The target was a MobA/VirD2-like nuclease domain-containing protein from Pseudomonadota. The site considered here combined a helix, neighboring strands and several loops, with a mixture of charged and nonpolar side chains.

Target sequence: MIIIASQRGGAAKLAAHLLNDRDNDHVELHEVSGFLSDTLDGALQEARAQSMGTRCDQYLFSVSLNPPETEKVDISVFEQAISRIEERMHLQDQPRVIVFHEKEGRRHAHCVWSRIDTKAMKAVNLPV

The starting binder was a nanobody, numbered here sequentially along its chain: QVQLQESGGGLVQAGGSLRLSCAASGYTRGIKLMGWYRQAPGKEREFVAAITWDGTTTYADSVKGRFTISRDNAKNTVYLQMNSLKPEDTAVYYCAAAMREGKGLRYWGQGTQVTVSS

Modelled complex:
């Protein structure tokens, strides 16, 4: 499984990108956790709003999980991988969204966490 | 489960003020944060403000400096003080609560109409 990660801002642009997929048969909002909103755009808008109480411009941590095209991967495998990334990056207490993209039964996942620790009102520093 | 009851909506002139209340009942110990969304006719639901259990507040840019969210933990009630209201603040205001457990689990109120006349 190929994993691509980045720290970024641009909540509205990312939301539009994740929902707009010219090469997929299906886009599914799988989870919105820790946000008040139940939509992708609303959740990422909340993360942006939280970041404005901090100096953090790159307030999102975005990960894509891409299995080889020859494999069909169960949702539970994606969820386990996301949980391991979450633990390694110290993001267990952070809000997140999970989006699945499918084409011909092949699935890849996107997970986006807020990097803003609202208790401390500062960014979570991610190990690299 | 959690039930949310909004109150305080109504008709107000531009430049005026309203205070919304949202009372939570049921399993309130499981609430991580509460807040407000709004939806104007023909528009997407828009984040307004949120407050965590420990009092940390977050605001959308469009309301910052005019709206204040607060919480009375003893009453499990969240308030939205809306000052310097503008016609573009006209919307149905929804209270919401996000739970500590059950990722994706949240509750919504039925909404209260706020109308700001010019």
């Amino acid at each position: 499984m190929i994993i691509i990660a980045s720290q970024r801002g641009g909540a509205a642009k990312l939301a539009a990108h994740l929902l707009n997929d010219r090469d997929n048969d299906h886009v599914e909002l799988h989870e919105v956790s820790g946000f008040l909103s139940d939509t992708l755009d609303g959740a990422l808008q909340e993360a942006r709003a939280q970041s404005m109480g901090t100096r953090c411009d790159q307030y999102l941590f975005s990960v894509s999980l891409n299995p080889p095209e020859t494999e069909k991967v169960d949702i539970s495998v994606f969820e386990q991988a996301i949980s391991r990334i979450e633990e390694r990056m110290h993001l267990q207490d952070q809000p997140r969204v999970i989006v699945f993209h499918e084409k011909e039964g092949r699935r890849h996942a996107h997970c986006v966490w807020s990097r803003i620790d609202t208790k401390a009102m500062k960014a979570v520093n991610l190990p690299v | 489960q959690v039930q949310l009851q909004e109150s305080g909506g109504g008709l107000v002139q531009a430049g005026g003020s309203l205070r919304l209340s949202c009372a939570a009942s049921g399993y309130t110990r499981g609430i991580k944060l509460m807040g407000w969304y709004r939806q104007a006719p023909g528009k997407e639901r828009e984040f307004v403000a949120a407050i965590t259990w420990d009092g940390t507040t977050t605001y959308a840019d469009s309301v910052k400096g005019r709206f204040t969210i607060s919480r009375d933990n003893a009453k499990n009630t969240v308030y939205l003080q809306m000052n310097s209201l503008k016609p573009e603040d006209t919307a149905v205001y929804y209270c919401a609560a996000a739970m500590r457990e059950g990722k994706g689990l949240r509750y919504w109120g039925q909404g209260t109409q706020v109308t700001v006349s010019s």

All structures and binding effects described below were computed, not measured.

The first variant combined K103I and G104V in CDR3. The starting design could not be placed reliably on the target, so neither original residue had known contacts. In this binder, the pair reduced predicted binding. The variant also lacked a reliable pose, leaving the cause unclear, and the starting design remained the running best.

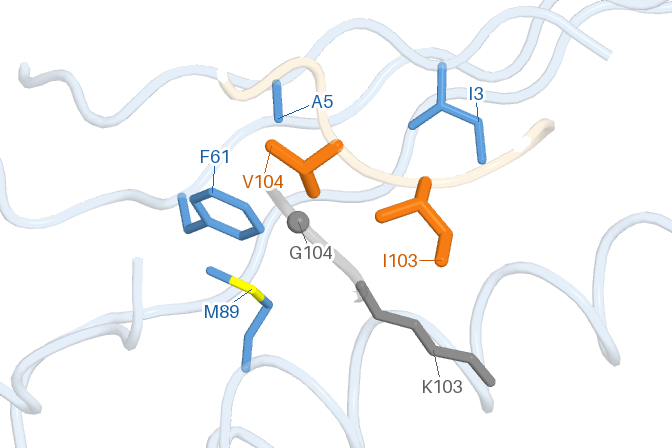
K103I and G104V in superimposed models near target I3, A5, F61 and M89, with old side chains gray, new ones orange and target residues blue. The close-ups each come from a single predicted structure, whose polar contacts are dashed; some don't hold up in repeat predictions, and the text doesn't count them.

G102P replaced a CDR3 glycine that likewise had no assignable contacts. When it was introduced, predicted binding improved, and the replacement was kept. P102 made no persistent contact with the target. Proline restricts backbone motion, so it may have helped by steadying the loop.

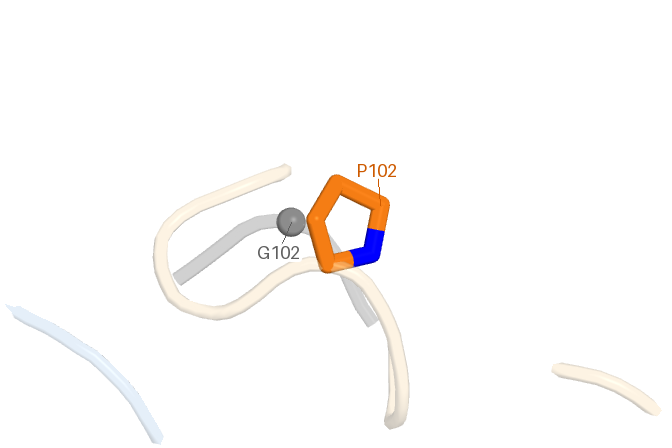
G102P, with no target residue near enough to be drawn.

T58I altered a CDR2 threonine that lay against target A49 and Q50. For binding to the target, it was predicted to be beneficial, and it joined the running best. I58 touched the same residues, while binder K103 now rested against target R96. A larger, wholly nonpolar side chain probably suited the helix surface around the alanine.

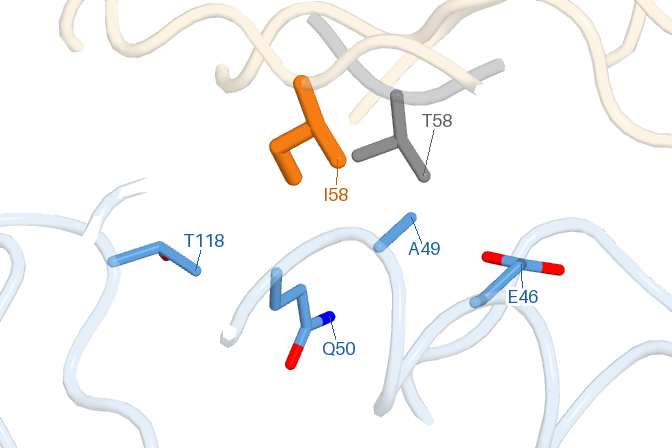
T58I beside target E46, A49, Q50 and T118.

R106M replaced a CDR3 arginine that hydrogen-bonded to the backbone of target V32, F35, L36 and S37 and lay against target V32, S37 and D38. In this binder, it sharply reduced predicted binding and was discarded. No dependable pose remained. Methionine approaches arginine in length but lacks its hydrogen-bond donors, which likely anchored the binder to this loop.

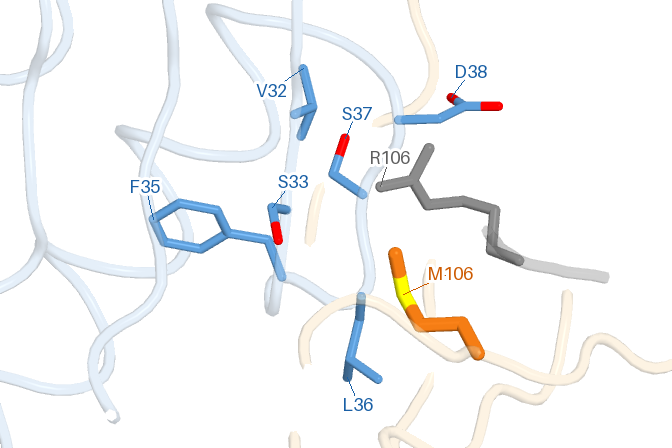
R106M beside target V32, S33 and F35 through D38.

The next variant paired A98Y with R106N, both in CDR3. A98 had grazed target F35 and L36, and R106 had bonded to the same loop's backbone. When the pair was introduced, predicted binding declined steeply, and the running best stood. The variant could not be placed with confidence. Asparagine donates hydrogen bonds but may have been too short, and the bulky tyrosine may also have interfered.

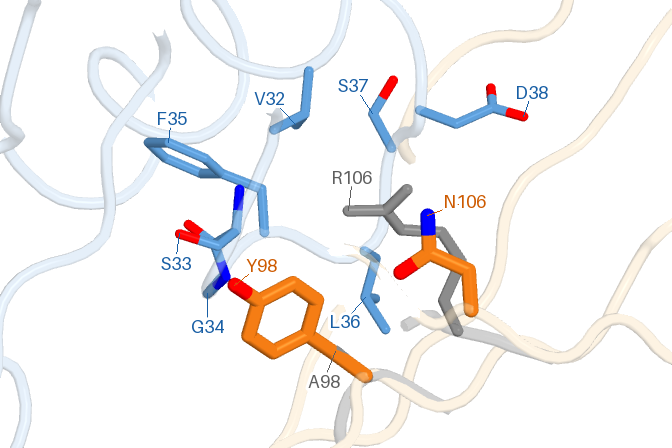
A98Y and R106N, superimposed on the earlier pose, beside target V32 through D38.

A50R in CDR2 came with R106L. A50 had rested on target L36, while R106 supplied its backbone hydrogen bonds. For predicted binding, the combination was strongly detrimental and was dropped. Again the pose was uncertain. A leucine side chain cannot form those bonds, and an arginine at position 50 may have been too large and polar for the spot beside target L36.

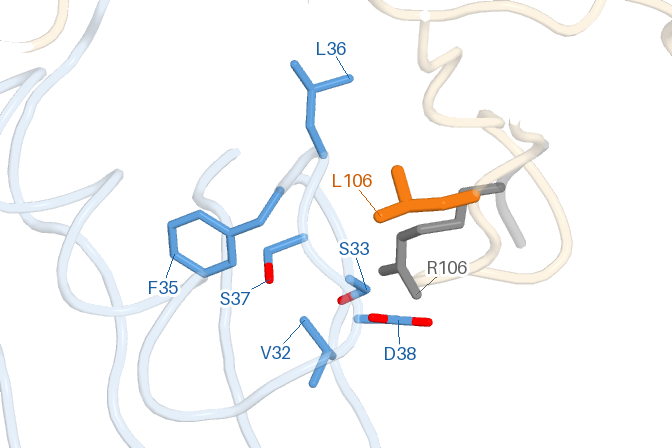
R106L, superimposed on the earlier pose, beside target V32, S33 and F35 through D38.

L33G removed a CDR1 side chain that packed against target L36. In this binder, it greatly reduced predicted binding, so the leucine stayed. The variant had no well-defined pose. Glycine probably left the target's leucine without nonpolar cover, and it may also have loosened the binder's backbone.

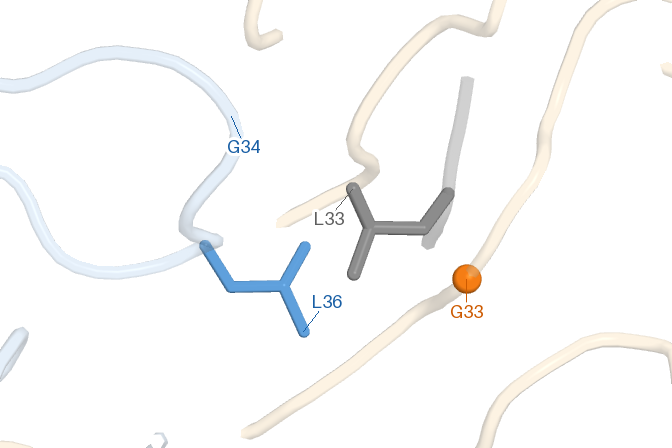
L33G beside target G34 and L36.

Another variant combined L33Y with the CDR2 replacements T52S and I58V. L33 had contacted target L36, T52 had brushed target T118, and I58 had lain on target A49 and Q50. When these were introduced, predicted binding fell markedly, and none was kept. No reliable pose emerged. Tyrosine may have crowded target L36, or the smaller serine and valine may have weakened packing, but the effects could not be separated.

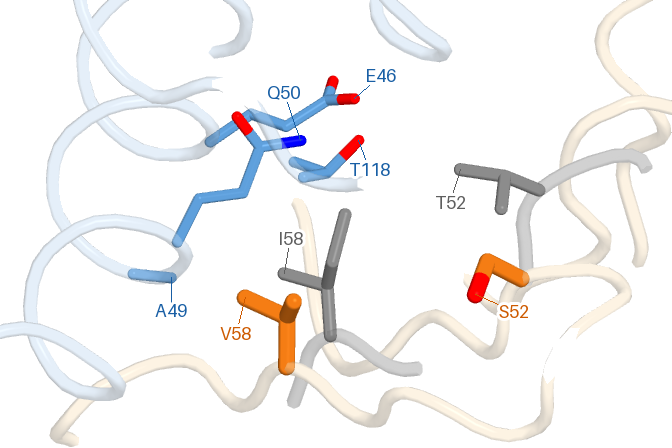
I58V and T52S beside target E46, A49, Q50 and T118.

T56N in CDR2 was tested with K103R. T56 had hydrogen-bonded to the backbone of target T118 and touched target T118 and M121. K103 had formed a salt bridge with target E86 and lain against target S33 and the similarly charged R96. For binding to the target, the pair was predicted to be beneficial and was carried forward.

N56 bonded to the backbone of both target T118 and K119 and still touched target M121, while R103 kept the lysine's contacts. Binder Y37 and A50 lost their packing on target E46 and L36, respectively. The added hydrogen bonding may have helped, although neither replacement was tested alone.

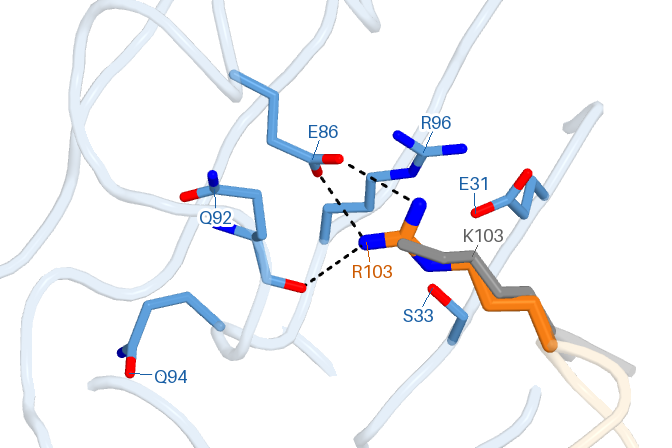
K103R among target E31, S33, E86, Q92, Q94 and R96.

L33F and G35R altered CDR1, where L33 leaned on target L36 and G35 only just reached it. In this binder, they severely reduced predicted binding and were set aside. The model offered no trustworthy pose. A rigid ring and a long charged side chain may have overfilled the space around target L36, though either alone could have been responsible.

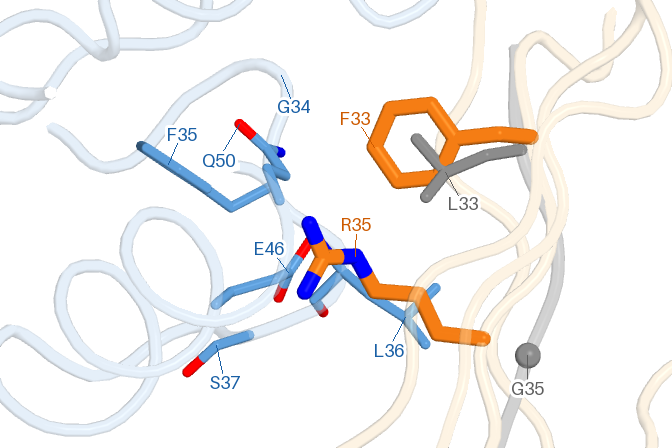
L33F and G35R, superimposed on the earlier pose, near target G34 through S37, E46 and Q50.

L33M was next combined with I58F. L33 had met target L36, and I58 had met target A49 and Q50. When both were introduced, predicted binding improved, giving a new running best.

M33 preserved the contact with target L36, and F58 extended its packing to target T118. Framework Y37 gave up a hydrogen bond to target S37, but bonded to the backbone of target G42 and packed against target G42 and E46. The ring plausibly bridged the helix and the adjacent loop, while flexible methionine could fit around the leucine. Their separate contributions were unknown.

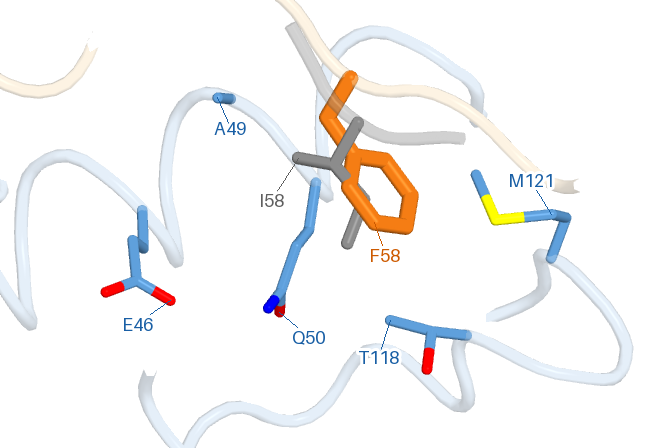
I58F beside target E46, A49, Q50, T118 and M121.

The following variant joined W53S in CDR2 to A97L and L105P in CDR3. W53 and L105 had no lasting target contacts, and A97 lightly touched target L36. For predicted binding, the set was beneficial, and all were retained.

The new residues touched the target no more than the old ones had. However, P102 gained a backbone-to-backbone hydrogen bond with target G34 and contact with target D93, and R106 now packed on target L36 instead of bonding to its backbone. N56 lost its bond to target K119, and R103 its packing on target S33. These shifts suggested an indirect benefit from reshaping CDR3, attributable to no single replacement.

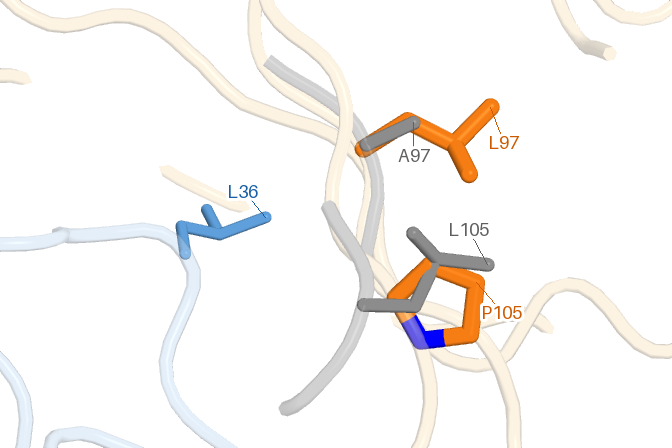
A97L and L105P near target L36.

A50I, A98V and R103K were then tested together. Both alanines had skimmed target L36, and A98 also target F35. R103 had hydrogen-bonded to target S33 and the backbone of target Q94, paired with target E86 and lain against target R96. In this binder, the combination reduced predicted binding and was not adopted.

I50 and V98 both packed on target L36, and I50 also reached target E46. K103, however, kept only its proximity to the positive charge of target R96, and binder Y37, F47 and D54 each lost contact. Losing the arginine's polar network may have outweighed the added packing, or the larger side chains may have disturbed the fit.

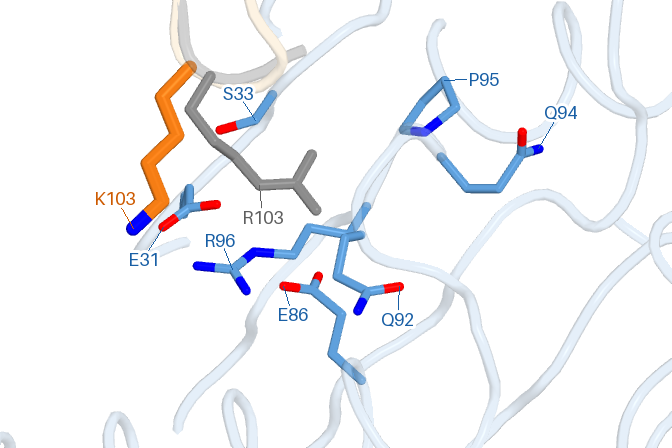
R103K among target E31, S33, E86, Q92 and Q94 through R96.

R29S replaced a CDR1 arginine with no consistent target contact. When it was introduced, predicted binding held roughly steady, and the running best was unchanged. S29 also stayed clear of the target, although binder Y37 no longer packed on target G42. Position 29 apparently contributed little.

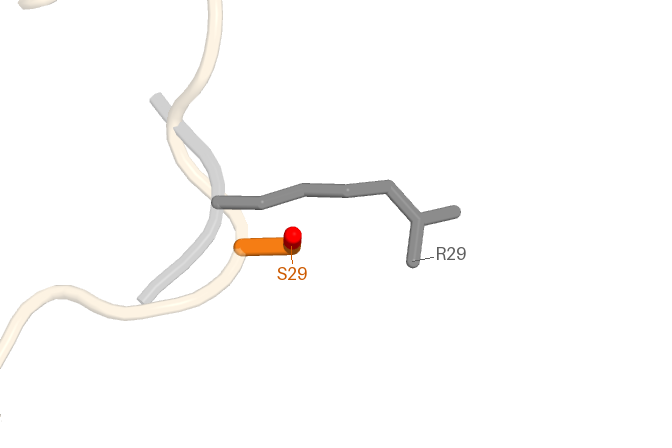
R29S, with no target residue within drawing range.

F58V was paired with R103S. F58 had covered target A49, Q50, T118 and M121, while R103 engaged target S33, E86, Q94 and R96. For predicted binding, the pair was highly detrimental and was rejected.

The binder shifted on the target. V58 reached only target A49 and Q50, and S103 had no stable contact. Binder R45 lost its salt bridge to target D38, and binder D54 and N56 came away from target K119 and M121. Shortening both side chains probably removed support from separate parts of the site.

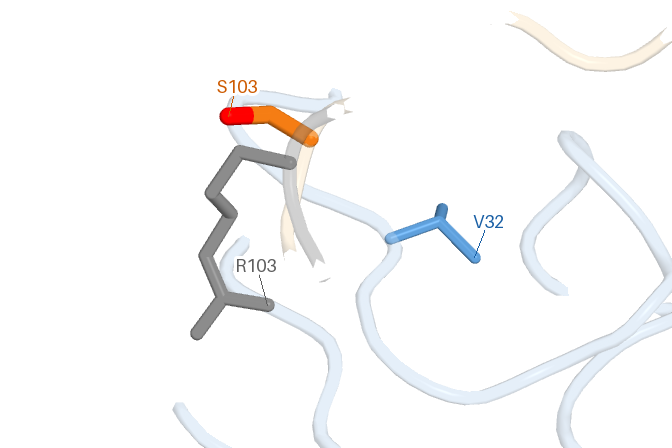
R103S in superimposed models, with target V32 drawn.

The best design overall carried L33M, W53S, T56N, T58F, A97L, G102P, K103R and L105P. It had a confidently modelled interface and was predicted to bind far better than the start.

Final sequence: QVQLQESGGGLVQAGGSLRLSCAASGYTRGIKMMGWYRQAPGKEREFVAAITSDGNTFYADSVKGRFTISRDNAKNTVYLQMNSLKPEDTAVYYCALAMREPRGPRYWGQGTQVTVSS

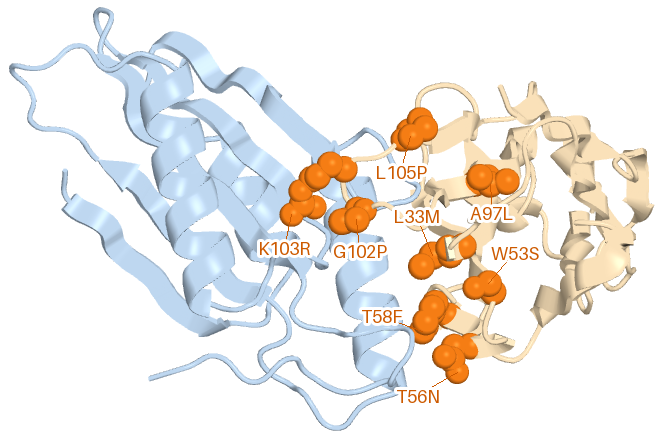
The final complex, with the target pale blue, the binder pale orange and the side chains that differ from the start as orange spheres.

Against this target, the predictions favored arginine at binder position 106, bonding to the backbone of target V32, F35 and S37, and arginine at 103, reaching target S33, E86 and Q94. They favored methionine or leucine at 33 against target L36, and a large nonpolar ring at 58 spanning target A49, Q50, T118 and M121. Asparagine at 56 supplied a hydrogen bond to the backbone of target T118, and proline at 102 appeared to steady CDR3. The framework added Y37 and F47 against the target helix, with salt bridges from R45 to target D38 and from D61 to target R48.

The predictions argued against replacing R106 or stripping the side chain from position 33. On the weaker evidence of combined replacements, they also disfavored shorter side chains at 58 and 103, aromatic rings at 33, and added bulk at 35, 50 and 98 around target L36.